Designing a minibinder for an AraC/XylS-type helix-turn-helix domain

The target is an AraC/XylS-type helix-turn-helix domain-containing protein from an unclassified Lachnospiraceae bacterium, possibly just one domain of it.

Target sequence: MGKKTVTEQVLSYIESNLDKELTLEKIAKELNYSKFYLARQFKRNIGVTLHKYIQSRRLTEAAGKLAESGKPIIEIAFEAGYGSQQAFTKAFCKEFMCTPQKYRKIGKVVQRRNKTGMNLNRIEKSNLYLFVEGRAAA

Starting binder, 93 residues: SRLEEYLEFLERRARELTGDRELARAVVAEVREAARAGRFSAQTVRRIVHRRFRSARGGSARRRAFRAEAAPVLLVSLDKRYPWFKSGLSRLQ

This is the structural model for those sequences.
Amino acid sequence: MGKKTVTEQVLSYIESNLDKELTLEKIAKELNYSKFYLARQFKRNIGVTLHKYIQSRRLTEAAGKLAESGKPIIEIAFEAGYGSQQAFTKAFCKEFMCTPQKYRKIGKVVQRRNKTGMNLNRIEKSNLYLFVEGRAAA
Amino acid sequence: SRLEEYLEFLERRARELTGDRELARAVVAEVREAARAGRFSAQTVRRIVHRRFRSARGGSARRRAFRAEAAPVLLVSLDKRYPWFKSGLSRLQ
């Protein structure tokens, strides 16, 4: 059993707690690291701030909800941690270069047309954890 | 390598999404070129995918219209598979 690096511990924590409060302060406290050390190691190894990474992960989860459910976009925005649908839409557009409304339409079409893609999505979840655990950093 | 694994996934997903092997290869070729030039980042990949999907020729009008709107689906798939890839090639080693 190999020891996890600080970055691997943070990534694992984020994945298990994505729907909950995730701040630098909370993560540092829960993993018993100083905020400055954790922030520095994360940025060094991942290349973006912890905040930016969490934002991106939440937007990706929101994209799934848009394609897979009829849940109101305002509700998806609040679940992704945004205080307004407008803020969510701006961030989503920056990340994926389309609006949540437009993504919902095309995402549902793709999901219905592409049964093979659904099978590959199962593999995607497994591979996420393998890549996180297989990093050579620290 | 992590880059070659990323490019293989990108090609497969683009092919599966569009049914267009030539487009998939063109996207991969441009991303590989950006990586060699030190410009490999999530933003660069998003720009390449979006542009190639919107400008690809061939196929019916229906197929071209679908392709023009489908780039975000590929981008979401990439972000699901490689969530740590936000800042560039050096993070894929």

The site is mostly helical, with nonpolar residues such as Phe96, Met97, Ile106 and Val110 alongside the charged Glu95 and Arg113. All structures and outcomes here are computed, not measured. Each variant mutates the binder's current lead, initially the starting design, and its mutations are kept only if it becomes the new lead.

1. Phe66Arg, Ser77Glu and Lys86Pro: good idea or bad idea for binding? Result: Bad idea; predicted binding drops. In a different pose, Glu77 gains a salt bridge to the target's Arg113. However, Arg66 loses phenylalanine's packing against the target's Ile106, Val110 and Arg113, and Pro86 gives up lysine's contacts with Val48 and Ser56. Those losses may outweigh the new charge pair.

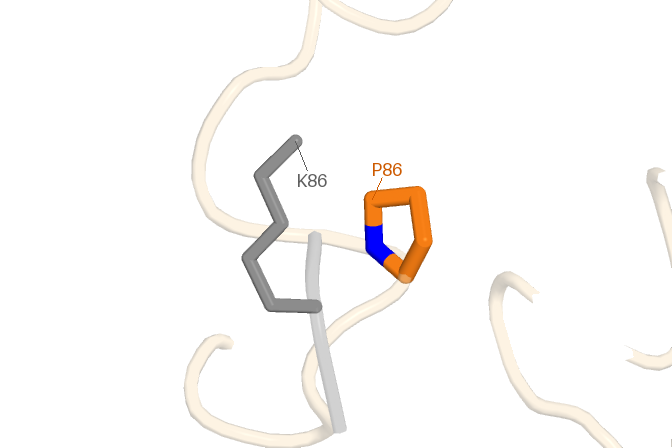
Lys86Pro, with the old side chain gray and the new orange; target residues, blue in the close-ups, are too distant to appear here. The close-ups each come from a single predicted structure, whose polar contacts are dashed; the text counts only contacts that most of the models share.

2. Were the binder to carry Phe66Trp, Asp79Gly and Lys80Glu, how would it fare? Result: Likely far worse than the current lead. No reliable pose emerges. All three positions lie in helix 4, where tryptophan might crowd the target's Ile106 and Val110, and glycine could loosen the helix beside its Thr60.

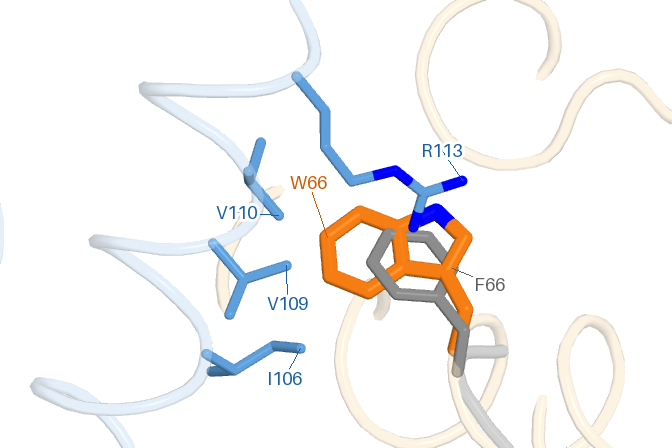
Phe66Trp beside target Ile106, Val109, Val110 and Arg113.

3. Would one expect the Glu5Met, Glu16Ala, Glu69Lys variant to bind less well than the current lead? Result: Yes, much weaker binding is predicted. The model cannot place it confidently. The helix 1 glutamates had no stable target contacts and Glu69 only grazed the target's Ile106, so contacts do not explain this.

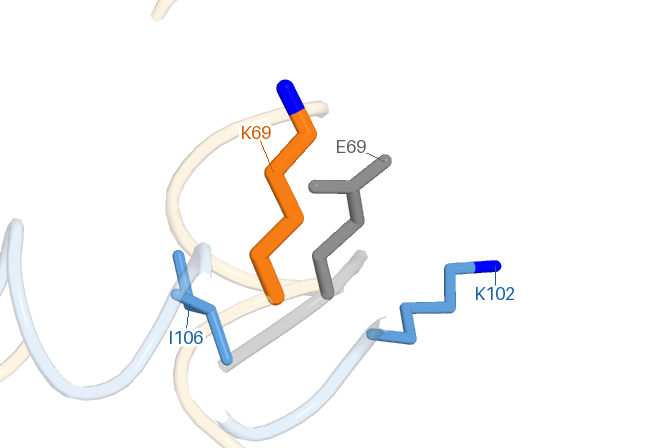
Glu69Lys near target Lys102 and Ile106.

4. Is the Glu5Tyr, Val76Met, Arg91Trp variant better, worse or the same? Result: Predicted to be far worse, with no dependable pose. Val76 nestled against the target's Ala63, Phe96 and Tyr103, where methionine may be too long. Tryptophan also replaces the loop arginine that hydrogen-bonded to the target's Arg44 backbone.

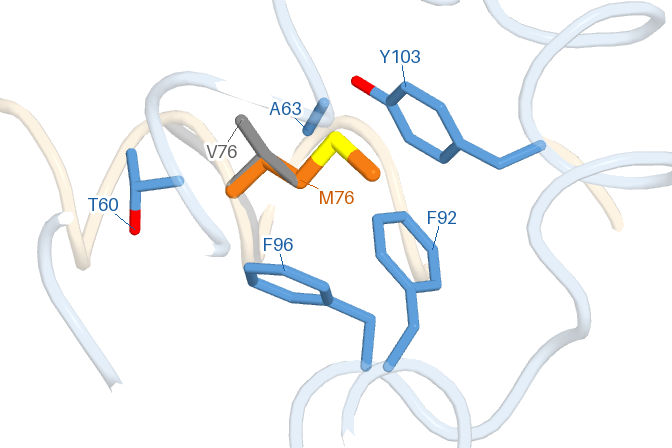
Val76Met among target Ala63, Phe96 and Tyr103.

5. Leu75Asp, Arg81Tyr and Arg91Leu: good idea or bad? Result: Bad; modelled binding falls sharply. Asp75, like leucine, only brushes the target's Phe96, possibly a poor neighbor for a charge, and Tyr81 just reaches its Leu120. Leu91 loses the hydrogen bond to target Arg44, and the shifted pose costs binder Phe66, Val73 and Lys86 some packing.

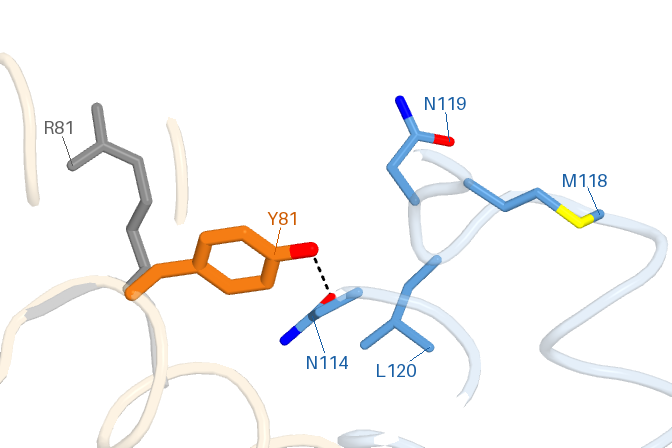
Arg81Tyr near target Asn114, Met118, Asn119 and Leu120.

6. With Arg12Asn, His50Val and Asp79Ser, how would the binder fare? Result: Likely better, and this becomes the current lead. Asp79 sat near the target's like-charged Glu95; neutral serine plausibly relieves that repulsion while hydrogen-bonding to Thr60 and packing against Phe96. Val50 keeps histidine's contact with target Met97, and position 12 stays off the interface. As the pose shifts, binder Leu75 meets target Met97 and binder Trp84 meets target Ile46. No single mutation can claim the gain.

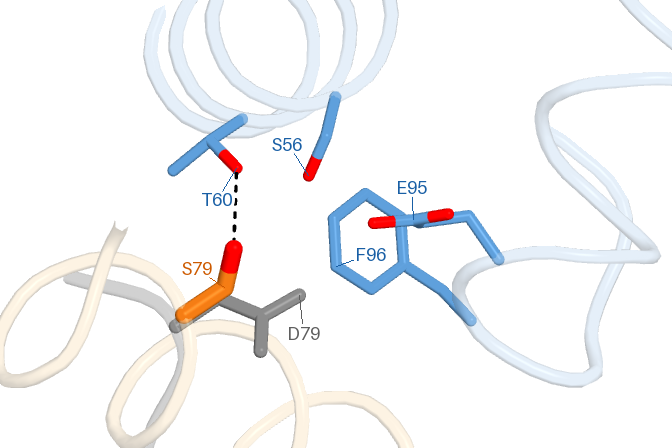
Asp79Ser with target Ser56, Thr60, Glu95 and Phe96.

7. Would one expect Glu16Val, Phe66Leu and Glu69Val to weaken binding? Result: Yes, a large loss is expected, and no trustworthy pose is found. Both glutamates were marginal contacts. Leucine stays nonpolar, but may cover the target's Ile106 and Val110 less well than a flat ring.

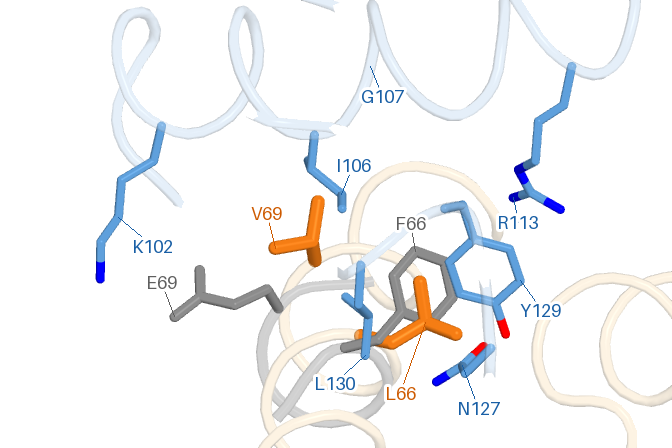
Phe66Leu and Glu69Val near target Lys102, Ile106 and Arg113.

8. Is the Glu69Gln, Trp84Tyr, Lys86His variant better, worse or the same? Result: Better in the prediction, making it the current lead. Gln69 rests against the target's Ile106, which glutamate only skimmed. In helix 5, Tyr84 keeps tryptophan's contacts with target Ile46 and Tyr53 and adds Leu11, suggesting the smaller ring fits more snugly. The pose adjusts, bringing binder Ser87 onto Tyr53 in place of Pro83. There are costs: His86 gives up lysine's Val48 contact and Glu95 salt bridge, and Ser79 loses its hydrogen bond.

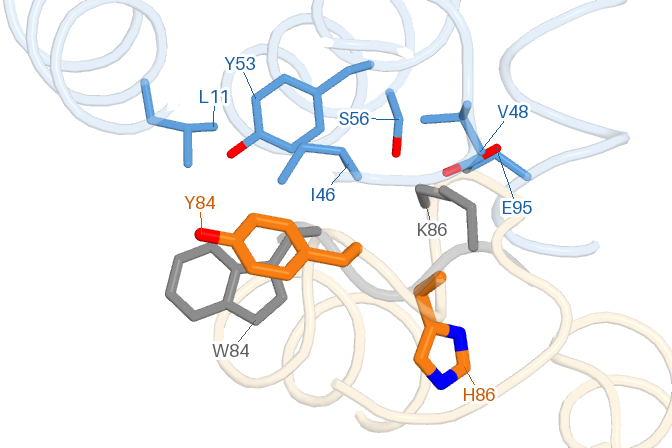
Trp84Tyr and Lys86His with target Leu11, Ile46, Val48, Tyr53, Ser56 and Glu95.

9. Gln43Arg, Tyr84Trp and His86Phe: good idea or bad? Result: Bad; computed binding drops steeply. Trp84 keeps the target's Ile46 but loses Leu11 and Tyr53, while Arg43 and Phe86 shed their predecessors' faint contacts. In the shifted pose binder Ser87 also leaves Tyr53, and Ser79's restored hydrogen bond apparently cannot compensate.

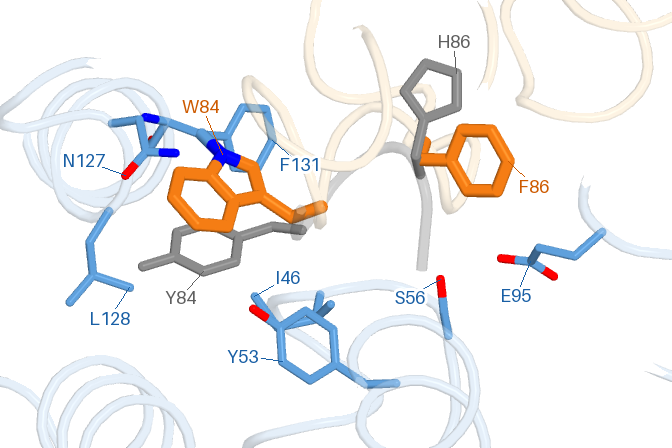
Tyr84Trp and His86Phe near target Ile46, Tyr53, Ser56 and Glu95.

10. Were the binder to carry Phe66Arg, Pro72Val and Tyr84Trp, how would it fare? Result: Likely far worse, with no credible pose. Three packing residues change together, including Pro72, which lay against the target's Cys98 and Tyr103. Arg66 may also be repelled by target Arg113.

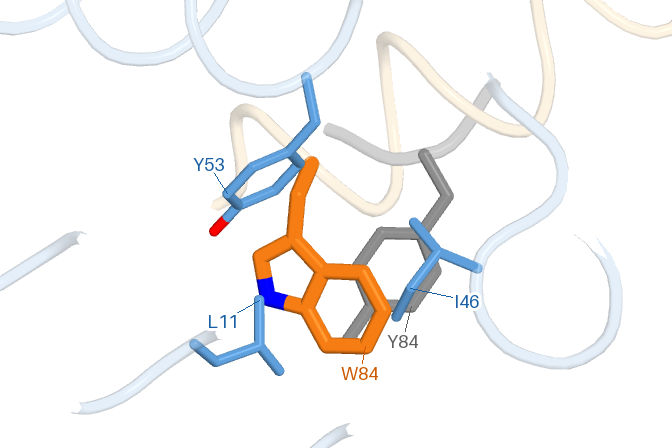
Tyr84Trp beside target Leu11, Ile46 and Tyr53.

11. Is the Gln43Tyr, Ala70Phe, Gln93Lys variant expected to bind less well than the current lead? Result: Yes, weaker binding is predicted. Phe70 covers the target's Ile106 and Val110, but as the pose moves, binder Phe66 loses both and Leu17 loses Val110. The new ring seems to displace packing rather than add it. Tyr43 makes no lasting contact, and Lys93 forfeits a hydrogen bond to the target's Asn45 backbone.

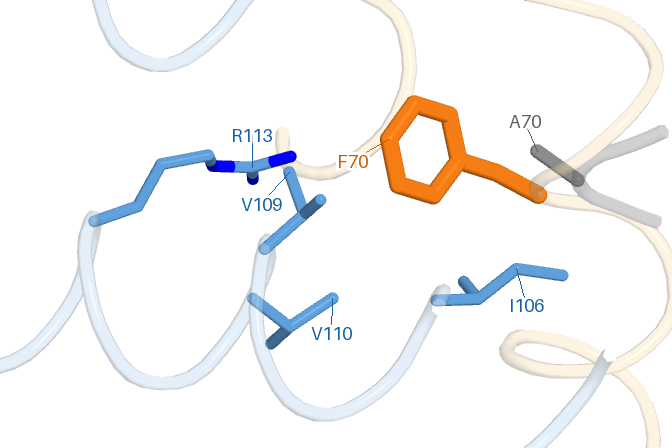
Ala70Phe with target Ile106, Val109, Val110 and Arg113.

12. Is the Pro72Ser, Gly88Tyr, Gln93Glu variant better, worse or the same? Result: Far worse, the model predicts. Ser72 hydrogen-bonds to the target's Phe96 and Met97 backbone but abandons Tyr103. Tyr88 merely brushes target Asn45, which Glu93 releases. The shifted pose also parts binder Phe66 from Val110 and Ser87 from Tyr53, so new hydrogen bonds seem a poor exchange for packing.

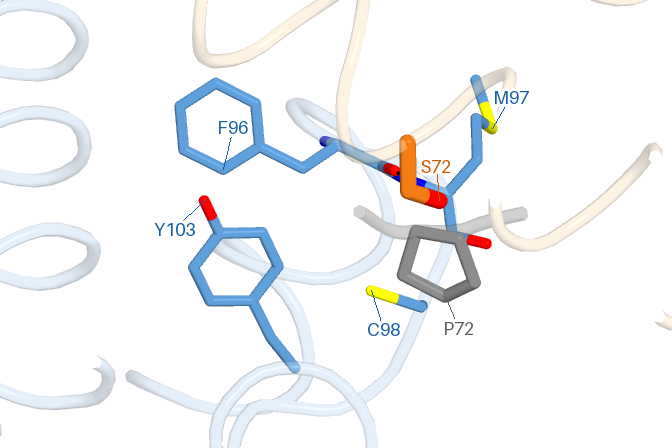
Pro72Ser with target Phe96, Met97, Cys98 and Tyr103.

13. Arg46Glu, Phe66Ala and Ser79Thr: good idea or bad? Result: Bad; predicted binding falls greatly, with no convincing pose. Helix 3's Arg46 held the target's Glu95 through a salt bridge and a backbone hydrogen bond, and glutamate would probably repel it. Alanine removes the ring at 66, while threonine adds bulk beside target Phe96.

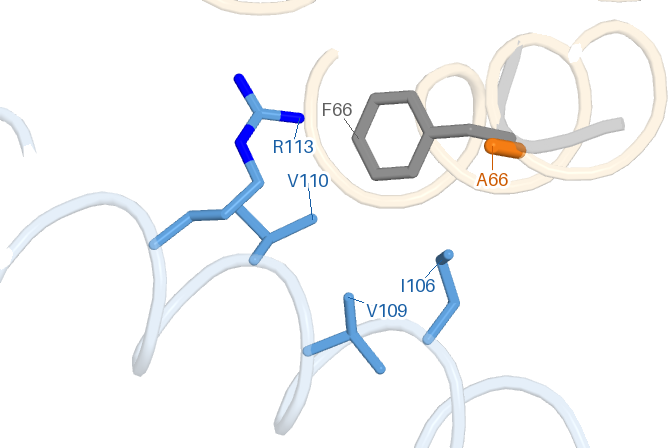
Phe66Ala near target Ile106, Val109, Val110 and Arg113.

14. How would the binder fare with Phe66Ala, Ser79Ala and Tyr84Trp? Result: Likely worse than the current lead. Ala79 preserves contact with the target's Phe96, but Ala66 leaves Ile106, Val110 and Arg113, and Trp84 only grazes Tyr53. Binder Leu17 and Val73 also lose packing as the pose shifts, suggesting both ends of the interface loosen.

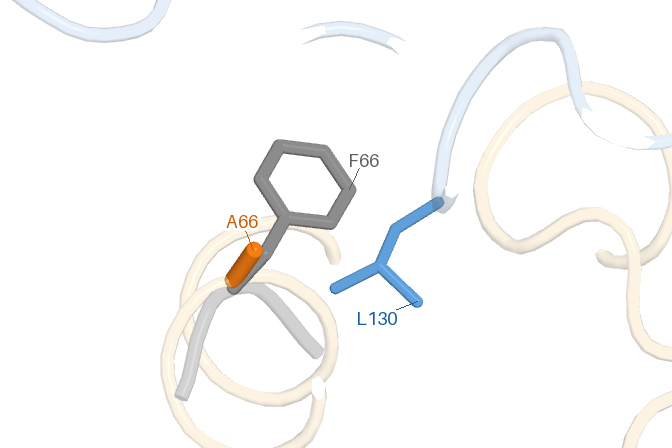
Phe66Ala near target Leu130.

15. Would one expect Ala61Pro, Ser79Asp and Tyr84Trp to bind less well? Result: Yes, weaker binding is expected. Position 61 stays clear of the target. Asp79 still meets the target's Phe96 but returns a negative charge to Glu95's vicinity, and Trp84 loses Leu11 and Ile46. Either change could contribute.

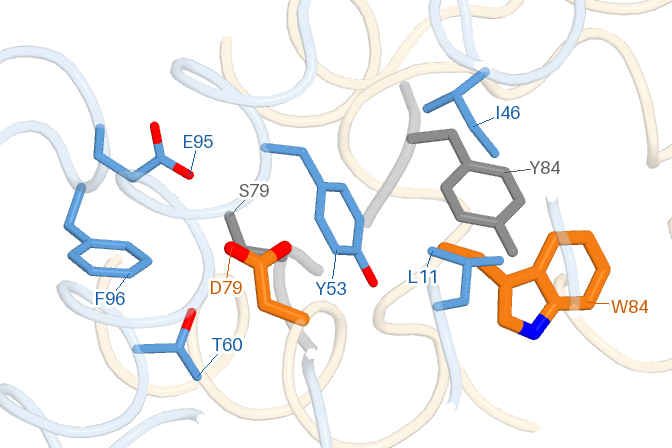
Ser79Asp and Tyr84Trp with target Leu11, Ile46, Tyr53, Glu95 and Phe96.

16. Is the Arg46Tyr, Leu75Ser, Ser87Asp variant better, worse or the same? Result: Computed to be far worse, without a reliable pose. Tyrosine cannot form arginine's salt bridge to the target's Glu95. Serine offers Phe96 and Met97 less nonpolar surface than leucine, and aspartate puts a charge where Ser87 met target Tyr53.

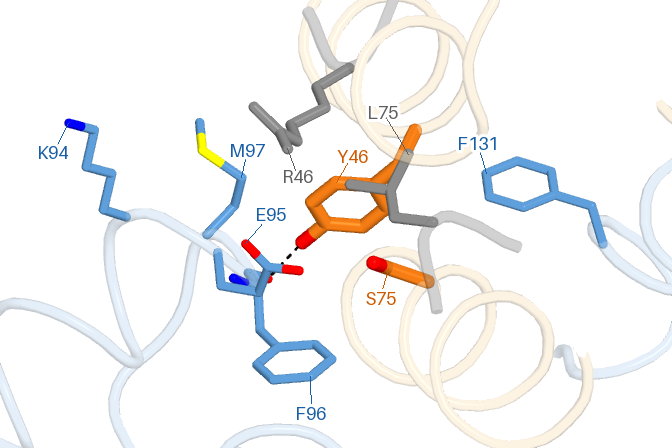
Arg46Tyr and Leu75Ser near target Lys94, Glu95, Phe96 and Met97.

17. Glu16Asp, Val73Met and Gln93Met: good idea or bad? Result: Bad; modelled binding drops heavily. Met73 keeps the target's Ile106 and Val110 and adds Tyr103, while Asp16 remains peripheral. Met93 loses the hydrogen bond to target Asn45, and binder Leu17 leaves Val110. With contacts both gained and lost, the size of the drop is unexplained.

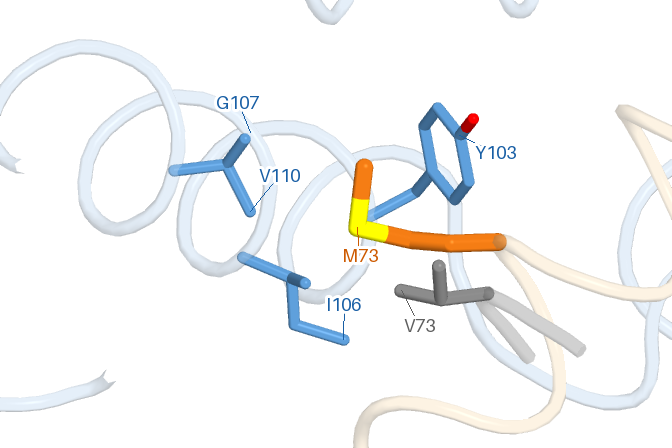
Val73Met with target Tyr103, Ile106, Gly107 and Val110.

18. Were the binder to carry Gln43Glu, Ala70Val and Ser79Asn, how would it fare? Result: Likely far worse; its placement is uncertain. Gln43 and Ala70 made only slight contact. Larger residues at 70 and 79 might crowd the target's Ile106 and Phe96, but the contacts establish no cause.

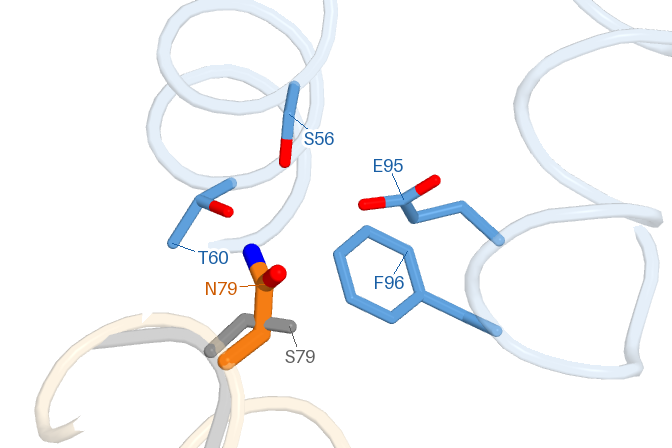
Ser79Asn near target Ser56, Thr60, Glu95 and Phe96.

The best design is variant 8, carrying Arg12Asn, His50Val, Glu69Gln, Asp79Ser, Trp84Tyr and Lys86His. It is predicted to bind better than the starting design, with a confidently modelled interface.

Final sequence: SRLEEYLEFLENRARELTGDRELARAVVAEVREAARAGRFSAQTVRRIVVRRFRSARGGSARRRAFRAQAAPVLLVSLSKRYPYFHSGLSRLQ

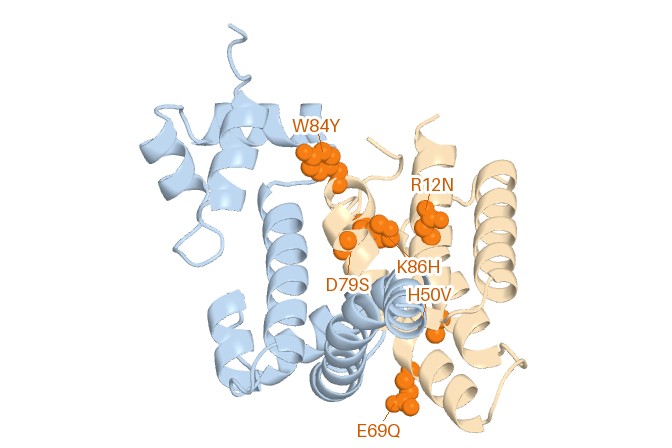
The final complex, target pale blue and binder pale orange, with side chains that differ from the start as orange spheres.

What does this target want from a binder? Mutations always came in groups, so single-position preferences are inferences. The predictions favor a largely nonpolar helix 4: Phe66 and Val73 against the target's Ile106 and Val110, Pro72 against Cys98 and Tyr103, Leu75 against Phe96 and Met97, and compact Val76 against Ala63, Phe96 and Tyr103. Binder Leu17 and Val50 extend that packing.

Around this core, they favor a positive Arg46 for the target's Glu95, a small neutral serine at 79, neutral Gln69 beside Ile106, Tyr84 against Leu11, Ile46 and Tyr53, and Gln93 hydrogen-bonding to the Asn45 backbone. They disfavor replacing Phe66, placing acids near Glu95, returning to tryptophan at 84, and enlarging 70, 73 or 76. New contacts appear to offer little when they come at the cost of existing packing.